Engineer: The target is a PAN-3 domain-containing protein from Caenorhabditis, possibly just one domain of it.

Its sequence is: MYRAAGLVALLALSVHAVLEDSSNTAFQLGANATIGLPVSANYRREIRTCTTTCNYDEQLYRVCNGKNKKTCGYWESVKTKKKVASGKTTYNKNKKALIIKNMKESDFGKYMTGNKKTSRYVEQIVSFGK

The starting minibinder, 87 residues long, is: MEEEGKRKYITLKVEAYFKPGSPTEELLEEAEKGAKKILEKAEKSDFLKEKYPNYRPRSVIVAIRKRPGKRDKATYTVVLERVEEEE

Predicted structure:
């Protein structure tokens, strides 16, 4: 019965006040996401997949460059080589960001440049209360 | 360094860590329970009433970070809304 809930309850009494804007790396399910990453030929992400157990799946996105039409523009599992579920994804060079439309549960995770030198977490936002 | 302003909202953050690799349903259930408890405690907190007398807790926003090889993290953002000085 006890999990991490007890840790949360104790911290509420000593809440440290921080004034900040919403992160642009956290999005609601179904939102359009803008994920800042430097220009790269490929992007990678680690997405949790669960069956009987939960494991992380590394996925690859190849930016379309006019010469790779058959293999660009979608996320695929590195392990299985199969296209995976995702929101429609493009890279916008002017914004230096991946754009994912209609975020699905399978779009939240760790995103990286193809060489993995730059990474950031893309978090799922849920809202409680009124 | 923030100026004392009449911001419409103030946010307070609380972080919690979960055991690694929990199924999404269990993680979301625990996050919901935690958020409700945090909001309830914030509403009753004498410390918050004293420190932010013109603000009232209204909601808790949870950002869930699934971290490969580490504990999953929940960041709870308590949203305090400015109330008007009544006459």
């Amino acid at each position: 019965m006890y999990r991490a809930a007890g840790l949360v309850a104790l911290l509420a009494l000593s809440v440290h006040a921080v004034l900040e804007d919403s992160s642009n790396t956290a999005f609601q399910l179904g939102a359009n996401a803008t994920i800042g990453l430097p220009v790269s030929a490929n992007y990678r992400r680690e997405i949790r997949t669960c069956t009987t157990t939960c494991n992380y799946d590394e996925q690859l996105y190849r930016v379309c460059n006019g010469k790779n039409k058959k293999t660009c523009g979608y996320w695929e599992s590195v392990k299985t080589k199969k296209k995976v579920a995702s929101g429609k994804t493009t890279y916008n060079k002017n914004k230096k960001a991946l754009i994912i439309k209609n975020m699905k549960e399978s779009d939240f995770g760790k995103y990286m440049t193809g060489n993995k030198k730059t990474s950031r977490y893309v978090e799922q936002i849920v809202s409680f209360g009124k | 360094m923030e100026e004392e302003g009449k911001r419409k909202y103030i946010t307070l953050k609380v972080e919690a860590y979960f055991k690694p690799g929990s199924p999404t349903e269990e993680l979301l259930e625990e996050a919901e329970k935690g958020a409700k408890k945090i909001l309830e405690k914030a509403e009753k907190s004498d410390f918050l009433k004293e420190k932010y007398p013109n603000y009232r807790p209204r909601s808790v926003i949870v950002a869930i970070r699934k971290r490969p090889g580490k504990r999953d993290k929940a960041t709870y953002t308590v949203v305090l809304e400015r109330v008007e000085e009544e006459e």

Where does it sit?

Analyst: Its second strand pairs with the target's C-terminal stretch, from Q124 to K130, and the loop that follows lies against target R48 and Y56. All structures and effects here come from comparing computed models of the interface, and none is measured.

Engineer: The first variant changes K to R at position 37 and K to F at position 66. Binder K37, in a helix, has no stable contact, while K66, in the loop, rests on target R48 and Y56. What happens?

Analyst: Predicted binding is improved, and this becomes the running best. F66 keeps both neighbors and adds target F108, while the binder shifts and its T24 hydrogen bonds to R48. R37 makes no lasting contact. A ring probably suits this aromatic, positively charged patch better than lysine, though neither substitution is isolated.

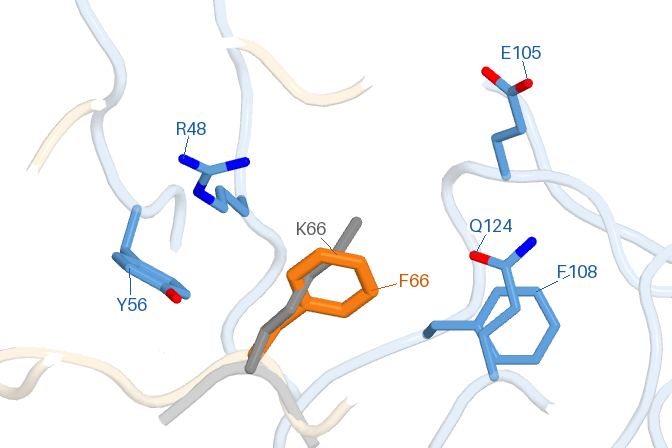
K to F at position 66, old side chain gray and new orange, with target R48, Y56 and F108 in blue. Throughout, dashed lines are the polar contacts of just the one model drawn; some don't hold up in repeat predictions, and the text doesn't count them.

Engineer: And S to E at position 59, where the strand's serine grazes target F128 and G129?

Analyst: It comes out ahead and is carried forward. The binder moves, but E59 finds no consistent partner, so the contacts leave the gain unexplained.

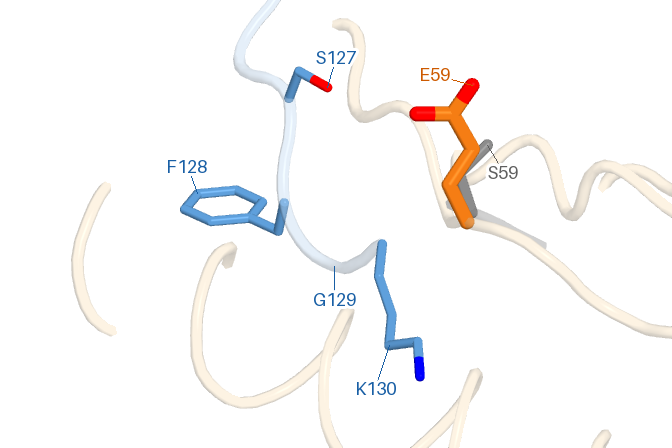
S to E at position 59, near target F128, G129 and K130.

Engineer: What about F to Q at position 66, replacing the ring that touches target R48, Y56 and F108?

Analyst: Predicted binding is greatly reduced. Glutamine reaches R48 and Y56 but not F108. In the shifted pose, binder T24 loses its hydrogen bond, although E59 gains one to target S127. A polar amide seems a poor replacement for the ring's broad, nonpolar face.

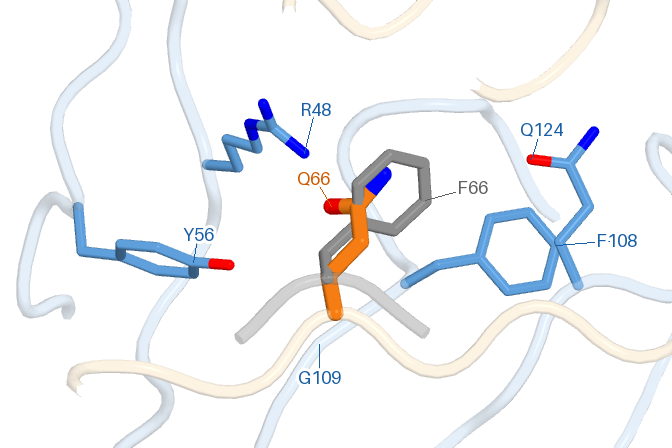
F to Q at position 66, with target R48, Y56 and F108.

Engineer: Next come K to L at position 13, V to A at position 60, R to Y at position 65 and R to E at position 71. Binder K13 and R71 lack stable contacts, V60 brushes target F128, and R65 lies against target Y121 and forms a salt bridge with E123.

Analyst: This variant falls far behind. It cannot be placed reliably on the target, so there are no new contacts to read. Removing the salt bridge may contribute, but any of the four substitutions could matter.

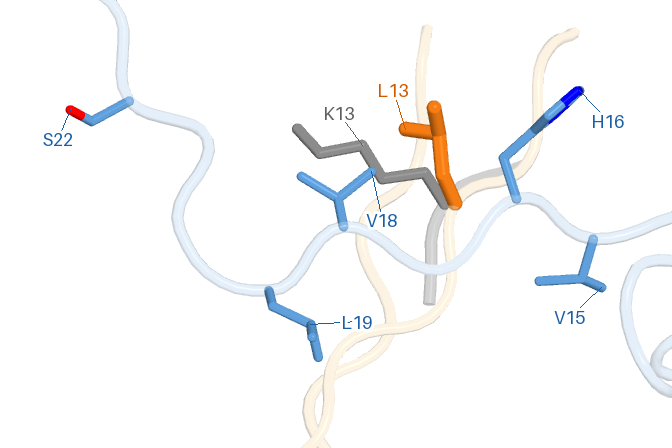
K to L at position 13, with target V15, H16 and V18.

Engineer: Take R to P at position 7, I to Y at position 10, Y to F at position 52 and I to T at position 64. Binder R7 skims target V18, and I10 and Y52 have no regular partners. I64 pairs its backbone with target Q124 and leans on V126.

Analyst: The set is computed to be strongly unfavorable. T64 keeps the backbone bond but loses V126, and the other three make no stable contact. Smaller, polar threonine may cover that valine poorly, though the other changes could also disturb the binder's fold.

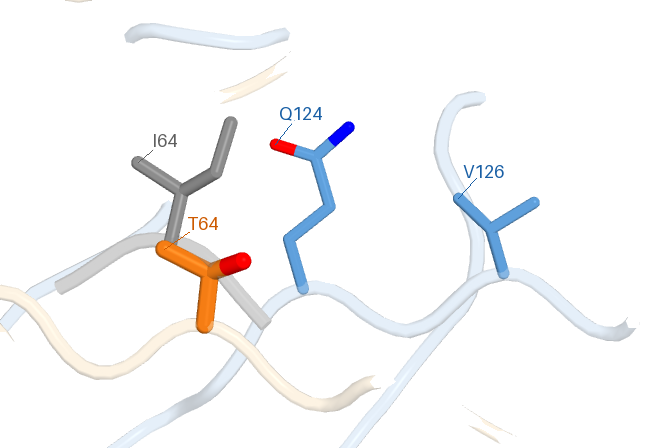
I to T at position 64, beside target Q124 and V126.

Engineer: How about Y to K at position 17 with F to L at position 66? The tyrosine, in the first strand, just reaches target L7, and F66 has its three neighbors.

Analyst: Predicted binding is reduced. K17 has no steady partner, and L66 retains only target R48, losing Y56 and F108. New strand contacts with target I125 and S127 accompany a shift. Hydrophobicity alone appears insufficient at position 66, although the lysine may share the blame.

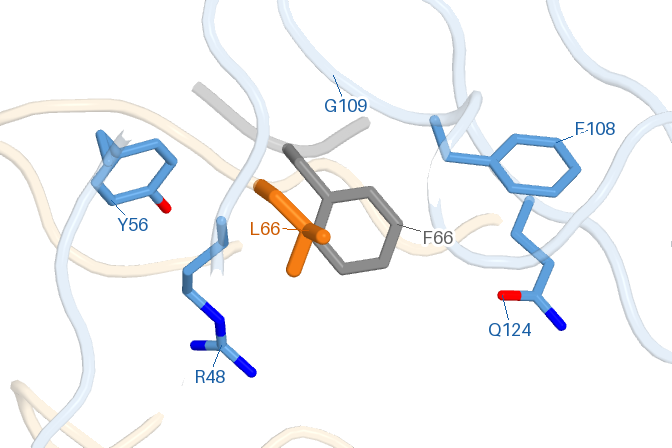
F to L at position 66, with target R48, Y56 and F108.

Engineer: What does R to L at position 65 do alone? That arginine ends the second strand, against target Y121 and E123.

Analyst: It comes out far behind. Leucine still touches both residues but cannot form the salt bridge with E123. This suggests that the glutamate needs a charged or polar partner.

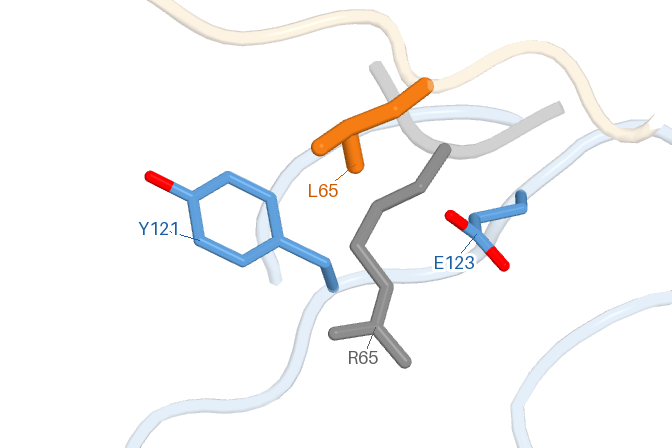
R to L at position 65, beside target Y121 and E123.

Engineer: Consider R to L at position 7 and D to Y at position 72. Binder R7 brushes target V18, while D72, in the loop, forms a salt bridge with target R48 and a hydrogen bond with Y56.

Analyst: The pair is computed to be unfavorable. Y72 rests against R48 without either polar interaction, L7 has no stable contact, and binder P68 leaves target K110. Losing the negative charge beside R48 is the likeliest cause, though it is not tested alone.

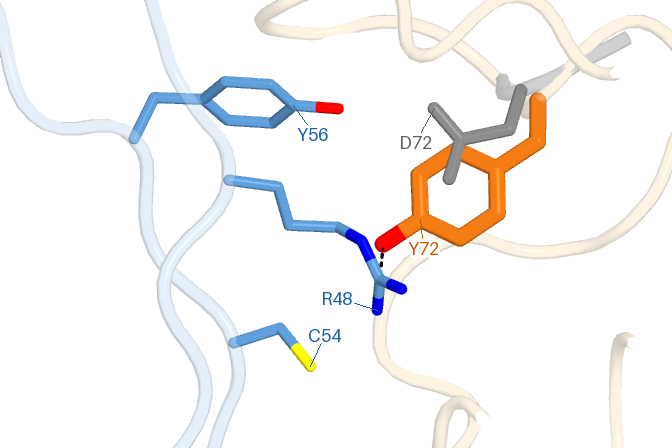
D to Y at position 72, with target R48, C54 and Y56.

Engineer: And R to I at position 71, a loop residue with no lasting hold on the target?

Analyst: Predicted binding is sharply reduced. Isoleucine has no lasting contact either, and the only addition is binder V14 against target L10. The contacts do not explain this loss.

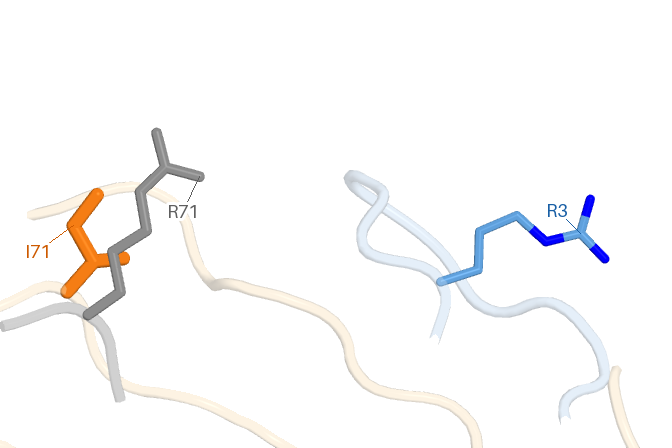
R to I at position 71, with target R3.

Engineer: Another variant has S to D at position 22, P to Y at position 23, R to V at position 67 and P to F at position 68, all in loops. Binder S22 has a backbone hydrogen bond to target R48, and P23 grazes R48 and C54. R67 has a backbone bond to target Y56 and touches Y121, while P68 sits on target E46, Y56 and K110.

Analyst: It comes out behind. D22 keeps the backbone bond, and Y23 gains contacts with target C50, T51 and T52. However, V67 loses its bond to Y56, F68 touches only Y56, and binder F66 slips off that residue. Disturbing this loop plausibly outweighs the gains.

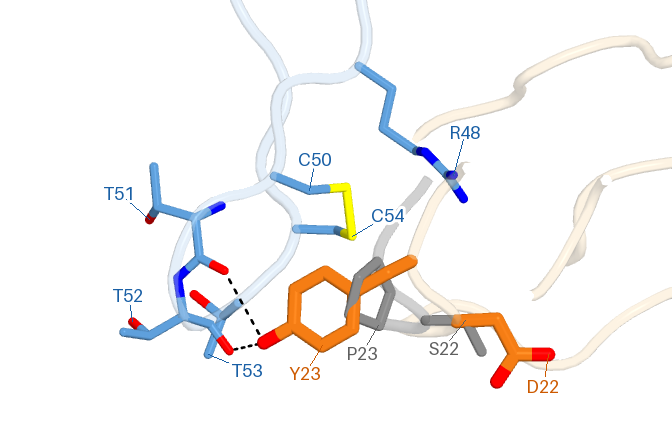
P to Y at position 23 and S to D at position 22, near target R48, C50, T51 and T52.

Engineer: What of P to R at position 23 with A to S at position 31? The proline lightly touches target R48 and C54, as the helical alanine does target F128.

Analyst: Predicted binding is essentially unchanged, so the running best stays. R23 hydrogen bonds to the backbone of target T51 and T52 and lies against C54, while S31 still only skims F128. The new bonds may merely repay the cost of displacing water and ordering a flexible side chain.

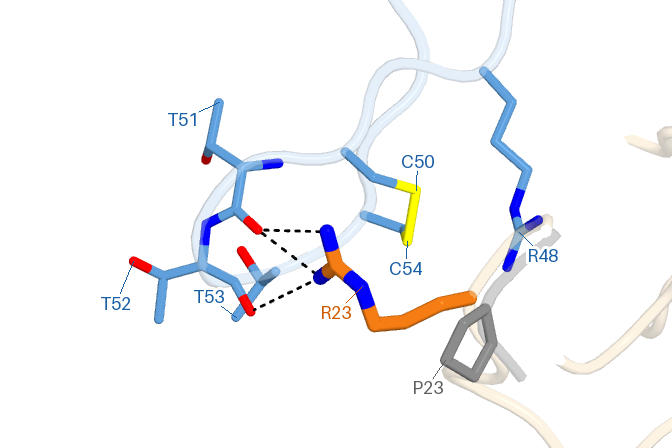
P to R at position 23, near target T51, T52 and C54.

Engineer: Suppose the substitution is F to M at position 66, at the patch formed by target R48, Y56 and F108.

Analyst: That is computed to be unfavorable. Methionine holds only R48, and binder T24 and D72 lose their hydrogen bonds to R48 and Y56, respectively. Together with the glutamine and leucine variants, this suggests that the flat ring spans the patch and steadies nearby interactions.

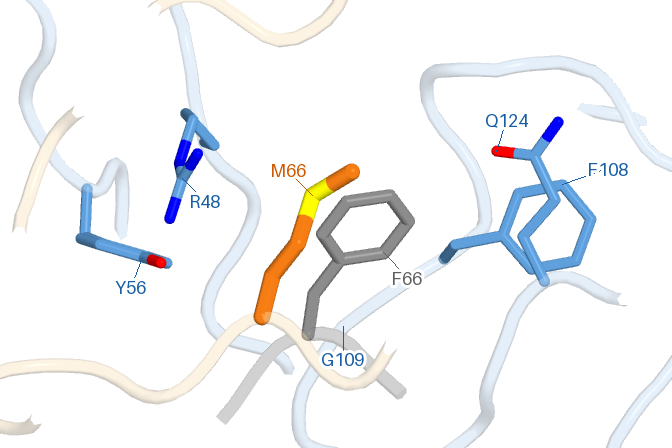
F to M at position 66, with target R48, Y56 and F108.

Engineer: Now take L to V at position 12, K to I at position 13, R to Q at position 65 and R to A at position 71. Of these, only R65 consistently touches the target, at Y121 and E123.

Analyst: The variant comes out behind. Q65 keeps both neighbors, with a hydrogen bond replacing the salt bridge. V12 meets target L11, I13 pairs its backbone with target L10, and binder E43 gains a salt bridge to target K130. Either lost arginine could offset those gains, since replacing each alone is also computed to be unfavorable.

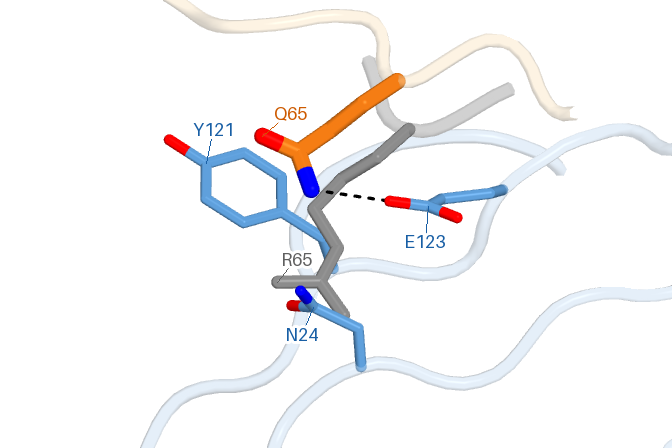
R to Q at position 65, with target N24, Y121 and E123.

Engineer: How do F to R at position 47 and I to L at position 64 fare? Binder F47, in the third helix, has no regular contact, and I64 meets target Q124 and V126.

Analyst: They come out about level in the prediction and are not kept. R47 finds no partner, and despite a shift, L64 preserves both the backbone bond and the contact with V126. Leucine apparently supplies much the same nonpolar surface in this setting.

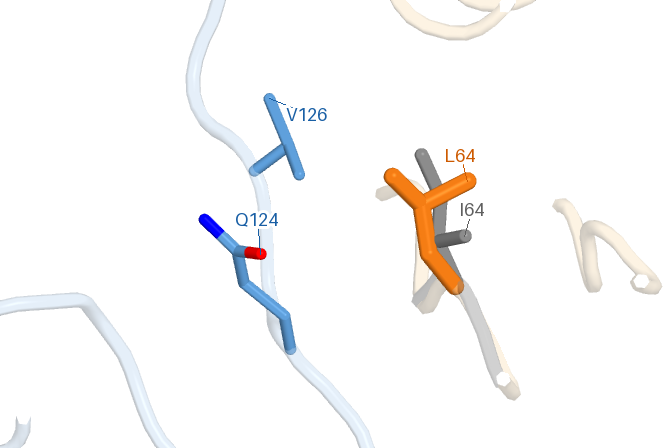
I to L at position 64, beside target Q124 and V126, with the old binder laid onto the new pose.

Engineer: Next are A to Q at position 16, T to N at position 24, R to V at position 58 and D to E at position 72. Binder A16 lacks a stable contact, helical T24 hydrogen bonds to target R48, R58 grazes target K130, and D72 links to target R48 and Y56.

Analyst: Predicted binding is improved, and all four enter the running best. Binder N24 bonds to both the backbone and side chain of R48 and touches target C50. E72 keeps aspartate's interactions and also lies against R48, while Q16 and V58 have no steady partners. The strand pairing adjusts, with binder V60 bonding to target G129 and V62 to S127, and target F128 trades its former neighbors for binder I61. A fuller grip on R48 may explain the gain, but no single substitution can be credited.

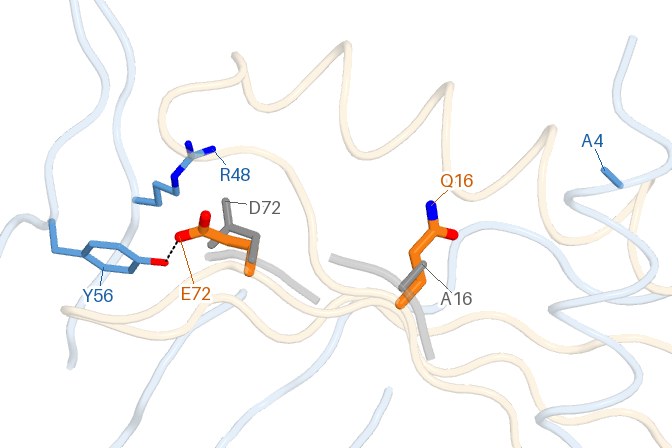
D to E at position 72 and A to Q at position 16, with target A4, R48 and Y56.

Engineer: From there, what about N to T at position 24, A to G at position 42, A to L at position 63 and I to L at position 64? Binder N24 holds target R48 and C50, helical A42 has no stable contact, A63 touches target E123, and I64 meets Q124 and V126.

Analyst: Predicted binding is greatly reduced. T24 keeps a hydrogen bond to R48 but loses its backbone and C50. L63 adds target I125, L64 loses V126, and binder V60 pairs with target F128 instead of G129. Since leucine at position 64 is tolerated in another variant, the combination seems responsible, perhaps through added bulk at 63, a looser hold on R48 or glycine weakening the helix.

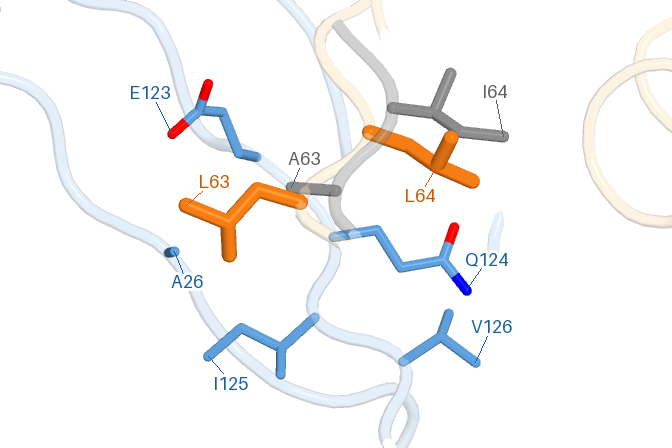
A to L at position 63 and I to L at position 64, along target E123 to V126.

Engineer: Which design is best overall?

Analyst: The one carrying Q16, N24, R37, V58, E59, F66 and E72, which comes out far ahead of the start in the prediction.

Its sequence is: MEEEGKRKYITLKVEQYFKPGSPNEELLEEAEKGAKRILEKAEKSDFLKEKYPNYRPVEVIVAIRFRPGKREKATYTVVLERVEEEE

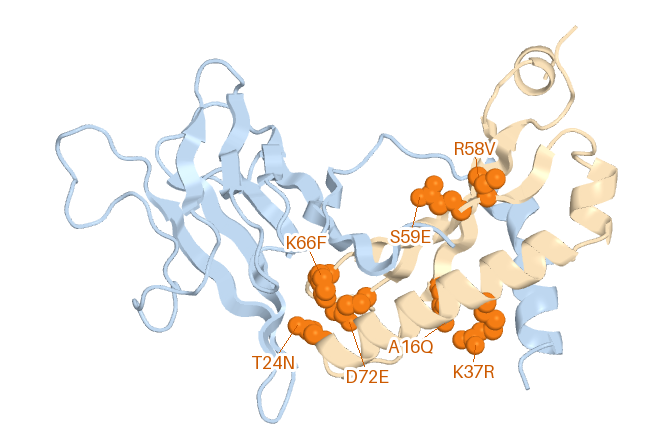
The final complex, target pale blue and binder pale orange, with side chains that differ from the start as orange spheres.

Engineer: So what does this target want from a binder?

Analyst: The predictions favor a strand whose positions 60, 62 and 64 pair with the target's backbone from Q124 to G129, with a nonpolar side chain at 64 covering V126. They favor arginine at 65 opposite target E123, phenylalanine at 66 across target R48, Y56 and F108, and keeping the loop's R67 and P68. Around target R48, the preferred design places an acidic residue at 72 and asparagine at 24.

They argue against a nonaromatic residue at 66, removing the charge at 65 or 72, and replacing binder R71, whose role the contacts do not reveal. Extra contacts elsewhere are not predicted to make up for disrupting this core.